Mutating a minibinder against Ditylenchus dipsaci thioredoxin

The target is thioredoxin from Ditylenchus dipsaci.

Target sequence: MVVLEPKDTDEFEKILKNASKSKQMVVVDFFATWCGPCRMMGPKFHKMAEQYAEMIFVKLDVEEHEELVGEYDVKVMPTFVFIKNNDQVEMIEGNNEADLRAALEKHHK

Starting binder sequence: GPTERERRLEEIRRRFEEQKPQAQELLAKAEELEAAGKADDYILDAILMLKFRLRIAEIAENGTDKALESYVAIYEFHGAEFDLDRIAEALQ

This is the structural model for those sequences.
């Protein structure tokens, strides 16, 4: 299982807590099933999860995660948020694969 | 007086509440076409955007300011081709 899909905020916060203990980066993809750019980036996100196996990859459907969408100030989809030690350290907005890959390499290890 | 942010959010809440009955009616009509196999790609996408818009109406009634700001921004960025008047014209 490479990409996690927590069903609610409590499950997401548990993922963050465990990742913090293991000193792992969490990479979050905020998406919607009706979002064309999200559908294009989804398979790439899954492939990146295989390439960066030391990081925790999470997908959050904006239709099901109202509190988190507001908390992370998501305004464009897809939006990718990097979280280390429960702190947001990067945000990449839109269908920007190059910036997403650059952020993954920057925070790799 | 209220801040510019507070005025904007109050106007947004009012607008989505006022437009909720029209959005519900359009969704019902679009879903009838889908069930009959008569919905083209625009109508199928409109169904999804109408459901998302109705989600925003719920947030306008019961959600936080942060959630409302995010969802409206998402809607404005992704939903430009699906305003209620345009959907209504497509369903005529």
């Amino acid at each position: 299982m490479v990409v996690l899909e927590p069903k609610d905020t409590d499950e997401f916060e548990k993922i963050l807590k465990n990742a913090s203990k293991s000193k792992q980066m969490v990479v979050v993809d905020f998406f919607a099933t009706w979002c064309g750019p999200c559908r294009m980036m989804g398979p790439k996100f899954h492939k990146m999860a295989e390439q960066y196996a030391e990081m925790i990859f999470v997908k959050l459907d904006v239709e099901e995660h109202e509190e988190l969408v507001g908390e992370y100030d998501v305004k464009v989809m897809p939006t990718f948020v990097f979280i280390k030690n429960n702190d947001q350290v990067e945000m990449i907005e839109g269908n920007n694969e190059a910036d997403l890959r650059a952020a993954l390499e920057k925070h790799h290890k | 007086g209220p801040t510019e942010r507070e005025r904007r959010l109050e106007e947004i809440r009012r607008r989505f509440e006022e437009q909720k009955p029209q959005a519900q009616e359009l969704l019902a009509k679009a879903e009838e076409l889908e069930a009959a196999g008569k919905a083209d790609d625009y109508i199928l996408d409109a169904i999804l955007m109408l459901k998302f818009r109705l989600r925003i109406a719920e947030i306008a009634e019961n959600g936080t300011d942060k959630a409302l700001e995010s969802y409206v921004a998402i809607y404005e960025f992704h939903g430009a081709e699906f305003d209620l008047d345009r959907i209504a014209e497509a369903l005529q």

All structures and binding changes described here are computational predictions, and none has been confirmed by measurement.

The first candidate is Ala73Leu, in the binder's third helix, and computed binding goes down sharply. The original alanine rests against target Lys75, while the leucine version cannot be placed on the target with confidence. Perhaps the helix runs too close to the target here to take a branched side chain easily. The starting sequence remains the working design.

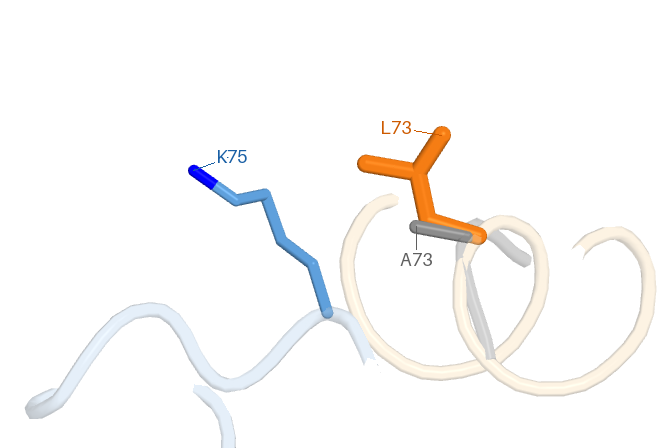
Ala73Leu beside target Lys75, with the old side chain in gray, the new one in orange and the target in blue. Only one of the repeated predictions is pictured each time, with dashes for its possible hydrogen bonds; the description keeps to bonds found in a majority of the models.

Ala67Leu/Ser70Gln/Tyr71Phe/Ala73Ser, all in the third helix, is predicted to impair binding severely, and no reliable complex emerges. In the working design, binder Ala67 touches target Glu66, binder Ser70 hydrogen-bonds to the backbone of target Val69 and Val74, and binder Tyr71 to that of target Val62. Phenylalanine lacks the tyrosine hydroxyl, and glutamine would carry its polar group much farther out than serine. Either could matter, as could the changes to the alanines, but the effects cannot be separated.

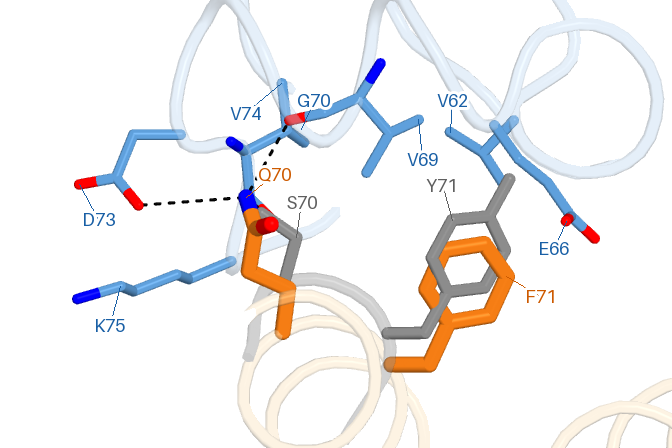
Ser70Gln and Tyr71Phe with target Val62, Glu66, Val69 and Val74 among the surrounding residues.

Ala67Ser/Ala73Glu/Ile74Leu/Phe77Leu is expected to reduce affinity greatly. Binder Ile74 normally lies among target Trp34, Val74, Lys75 and Met77, with binder Phe77 against target Val76. A glutamate at 73 might seem a natural partner for the target's lysine, but the model finds no dependable arrangement in which to look for such a pair. The cost could come from any of these mutations, and none is kept.

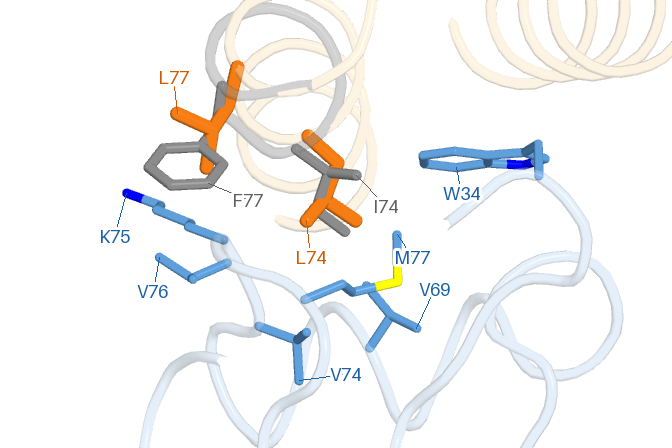
Ile74Leu and Phe77Leu near target Trp34, Val74, Lys75, Val76 and Met77.

With Lys66Pro, computed binding is essentially unchanged. The binder's lysine lies against target Gly70, and proline does the same. That suggests the contact needs neither a positive charge nor a long side chain. Proline is probably tolerated because the position comes early in the third helix, where its missing backbone NH costs little. The working design keeps lysine.

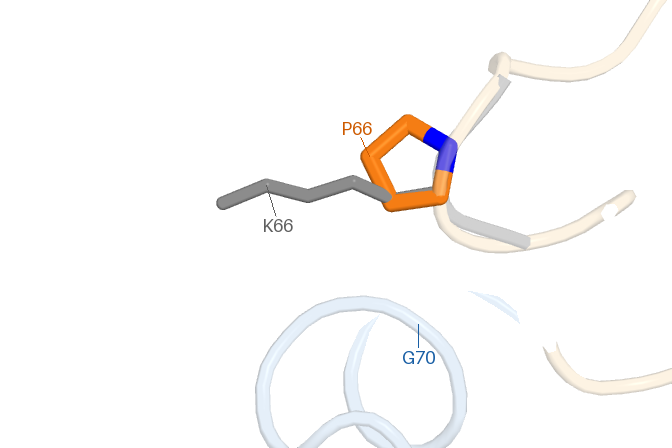
Lys66Pro next to target Gly70.

Ala73Trp is predicted to impair binding heavily. Where alanine meets target Lys75, the much larger indole leaves the binder without a convincing position on the target. An aromatic ring can stack well along a lysine, but only if there is room. Together with the leucine result, this points to limited space at binder position 73.

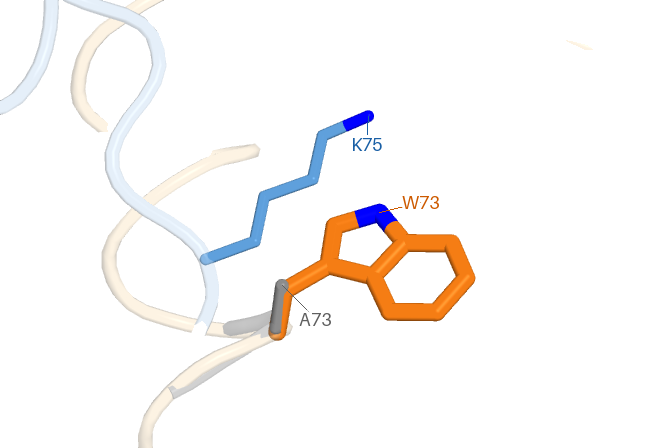
Ala73Trp alongside target Lys75.

Computed binding goes down with Leu48Ile/Tyr71Pro, and the binder settles on the target in a different way. Leu48, in the binder's second helix, had touched target Trp34, whereas Ile48 meets target Gly36 and Met40. Binder Tyr71 had covered target Val62, Glu66 and Val69, whereas Pro71 ends up by Trp34. Removing a large side chain and putting proline within a helix could well cause the rearrangement, although the isoleucine may contribute. The pair is dropped.

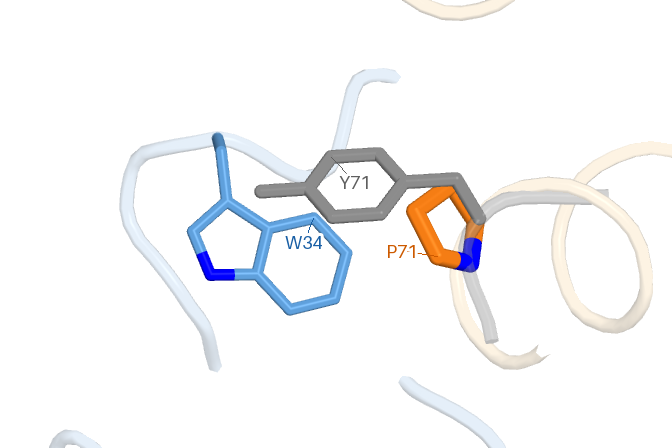
Tyr71Pro and target Trp34, with the old binder superimposed on the new pose.

Phe52Pro, in the second helix, is expected to reduce affinity drastically. The binder's phenylalanine spans target Trp34 and Glu63, and with proline there is no trustworthy model of the complex. The mutation takes away a broad aromatic surface and also interrupts the helix's backbone hydrogen bonding, so lost packing and a distorted helix are both plausible causes.

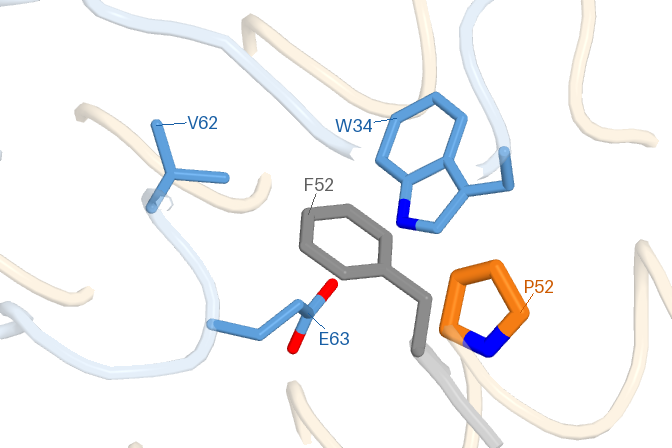
Phe52Pro with target Trp34, Val62 and Glu63.

Leu48Pro/Phe77Lys is predicted to improve binding, and it becomes the working design. Binder Pro48 still lies against target Trp34, as the leucine did, and proline rings often sit well on aromatic faces. At binder position 77, the phenylalanine's contact with target Val76 gives way to a lysine that only grazes target Lys75 and Val76. Lysine may suit a partly exposed edge better, but the contacts do not really explain the gain, and neither mutation can be credited alone.

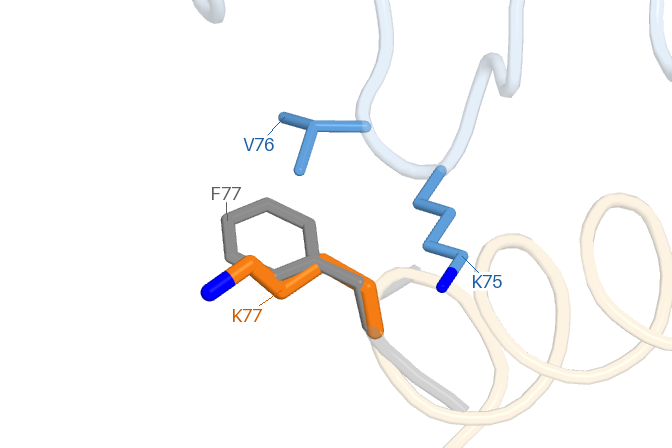
Phe77Lys near target Lys75 and Val76.

For Lys66Gln/Ala73Leu/Ile74Phe/His78Tyr, computed binding goes down a long way. Binder Gln66 and Leu73 keep their predecessors' partners, target Gly70 and Lys75. Binder Phe74 reaches beyond the isoleucine's contacts to target Val62, Val69 and Val76. Binder Tyr78 retains the histidine's contacts with target Trp34 and Met77, including the hydrogen bond to the Met77 backbone, and adds Cys35. Elsewhere, however, binder Ala67 leaves target Glu66, and binder Ser70 loses both its packing and its backbone hydrogen bond with target Val69. The added bulk may lever the early part of the helix away, and Ala73Leu was already costly by itself. The working design stands.

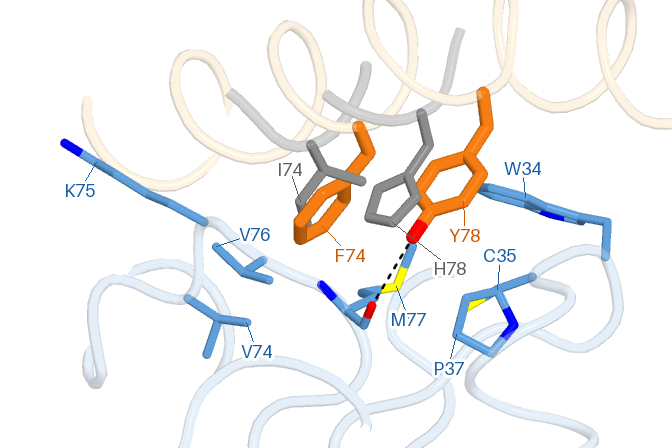
Ile74Phe and His78Tyr among target Trp34, Cys35, Val74, Lys75, Val76 and Met77.

Tyr71Ala is expected to reduce affinity. In the working design, the binder's tyrosine rests on target Glu66 and Val69 and hydrogen-bonds to the backbone of target Val62. Alanine makes no lasting contact with the target. The position evidently needs some reach, though this mutation cannot tell us whether the packing or the hydrogen bond matters more.

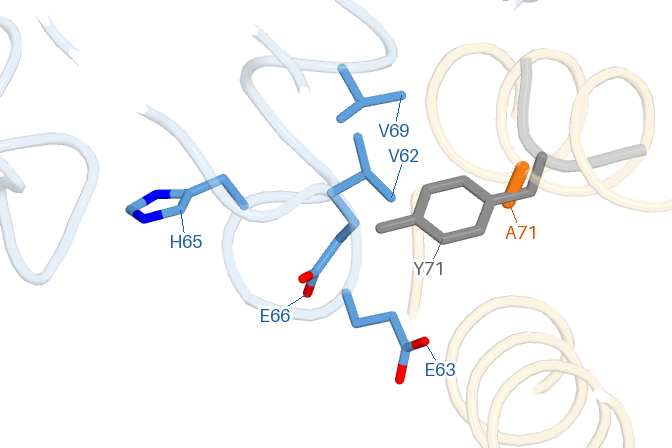
Tyr71Ala facing target Val62, Glu66 and Val69.

Pro48Ala/Ile74Met is predicted to impair binding substantially. Binder Ala48 still touches target Trp34. Binder Met74 keeps the isoleucine's contacts with target Lys75 and Met77 but trades target Val74 for Val62. Nearby, binder Tyr71 gains packing on target Val62, while binder Ser70 loses its packing on target Val69. As in the Phe74 candidate, a longer residue at 74 accompanies a loosening at Ser70, which hints that compact isoleucine seats the helix better. Losing the proline may also count, and both original residues stay.

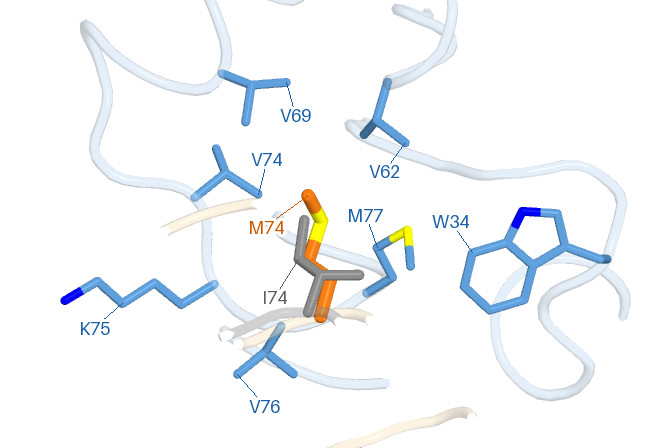
Ile74Met with target Val62, Val74, Lys75 and Met77 among its neighbors.

With Tyr71Met, computed binding goes up. The tyrosine's hydrogen bond to the backbone of target Val62 disappears, and methionine instead packs against that valine while maintaining contact with target Glu66 and Val69. So the hydrogen bond is dispensable. Taken with the alanine result, the likely requirement is a nonpolar side chain long enough to reach the valines, and a flexible one may fit them better than a rigid ring. Met71 joins the working design.

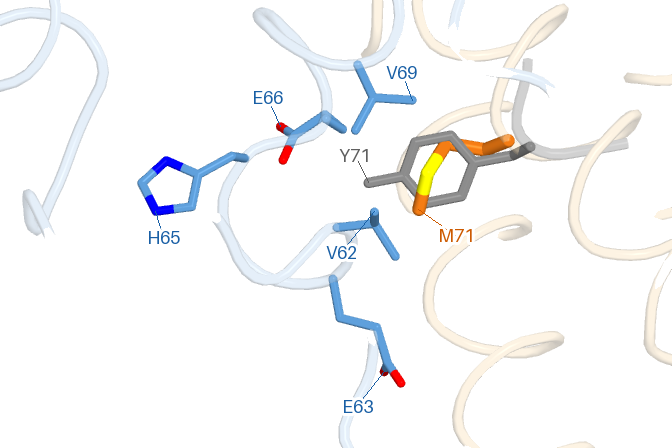
Tyr71Met facing target Val62, Glu66 and Val69.

Phe52Asp/Ser70Ala is expected to reduce affinity severely, and the binder's placement becomes uncertain. Aspartate puts a negative charge where phenylalanine lay against target Trp34 and the acidic Glu63. Alanine removes the hydroxyl from binder Ser70, which was hydrogen-bonded to the backbone of target Val69. Both are chemically reasonable explanations, and this candidate does not distinguish between them.

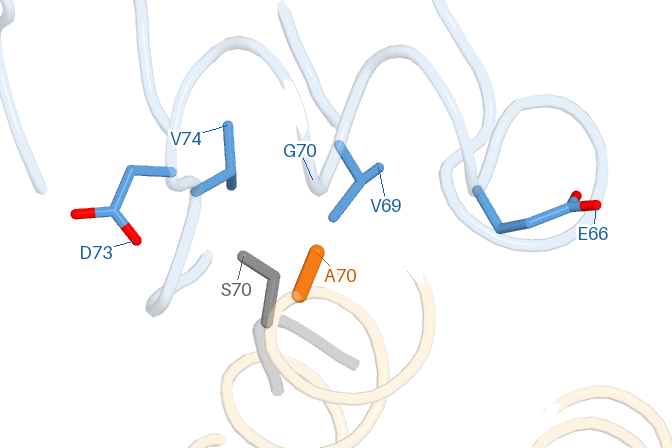
Ser70Ala near target Val69, Gly70 and Val74, with the variant superimposed on the earlier design's pose.

Thr3Ser/Arg55Leu/Tyr75Gly/Asp83Thr is predicted to improve binding, and all four mutations enter the working design. Only position 55, in the binder's second helix, contacts the target consistently. Arginine there formed a salt bridge with target Glu66 and a hydrogen bond to the backbone of target Glu63, and leucine simply rests against Glu63. Exposed salt bridges often contribute little once the cost of shedding water is paid, so the exchange may be cheap. Still, binder positions 3, 75 and 83, in the first helix, third helix and a loop, could act through the fold, and the gain cannot be assigned to leucine.

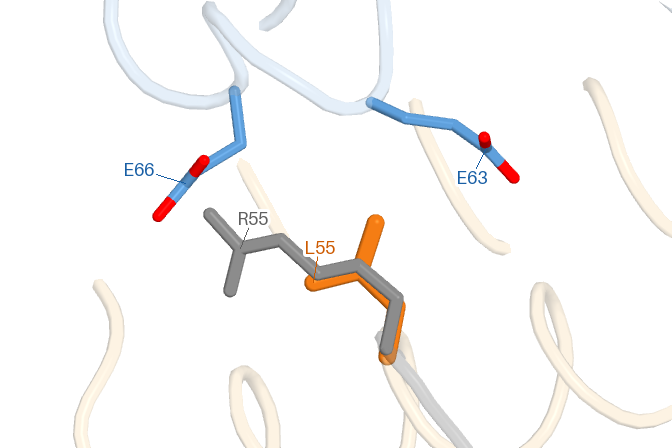
Arg55Leu beside target Glu63 and Glu66.

Met49Ile leaves computed binding about where it was. Both side chains reach from the binder's second helix to target Trp34, which suggests that this contact needs hydrophobic surface more than a particular shape. Methionine is retained.

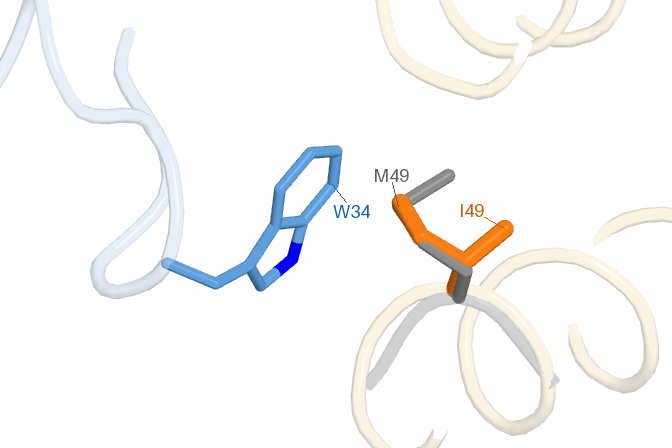
Met49Ile next to target Trp34.

Ser3Thr/Met71Gln sends computed binding steeply down, with no credible docked arrangement. Binder Ser3 has no stable contact with the target, and threonine merely restores the starting residue, so suspicion falls mainly on position 71. Glutamine is about as long as methionine, but it would bring a polar amide to the spot where methionine covers target Val62 and Val69. Length alone appears insufficient, though the mutation was not tried separately. The working design is unchanged.

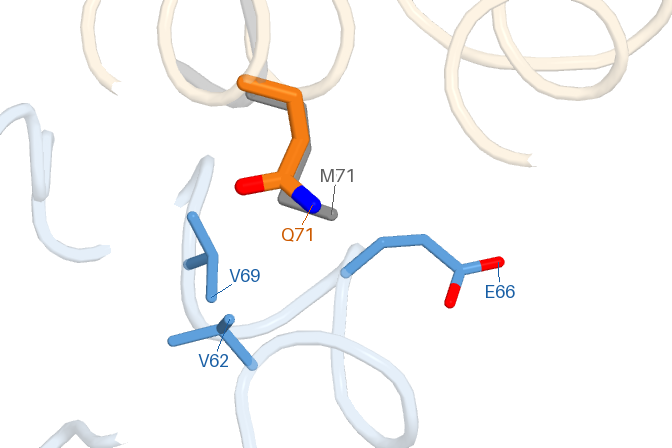
Met71Gln near target Val62, Glu66 and Val69, with the variant superimposed on the earlier design's pose.

The best design overall therefore carries Thr3Ser/Leu48Pro/Arg55Leu/Tyr71Met/Tyr75Gly/Phe77Lys/Asp83Thr. It is predicted to bind far better than the starting sequence, and its interface is modelled with confidence.

Final binder sequence: GPSERERRLEEIRRRFEEQKPQAQELLAKAEELEAAGKADDYILDAIPMLKFRLLIAEIAENGTDKALESMVAIGEKHGAEFTLDRIAEALQ

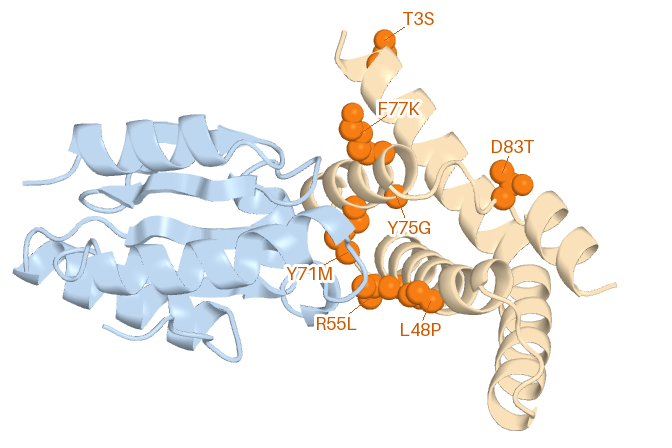
The final complex, with the target in pale blue, the binder in pale orange and the side chains that differ from the start as orange spheres.

For this target, the predictions favor nonpolar cover over Trp34, supplied by binder Pro48, Met49, Phe52 and His78, with isoleucine serving equally well at 49. Along the target's helix, they favor a long, flexible hydrophobic residue at binder position 71 to reach Val62 and Val69, the only gain traced to a single mutation. Binder Leu55 and Ile59 lie against target Glu63 and Glu66, and a salt bridge is not required there.

Along the target loop around Val74 to Met77, the preferred designs keep a small alanine at binder position 73 and a compact isoleucine at 74, flanked by Ser70 and His78, which hydrogen-bond to the target backbone. Support for those last three is indirect, since they were only changed in combinations. Binder position 66 accepts proline, and position 77 need not be aromatic. The predictions argue against bulk at 73, proline at 52 and a short side chain at 71, and less firmly against a polar residue at 71, an acid at 52, or extra contacts around 74 that come at the expense of Ser70.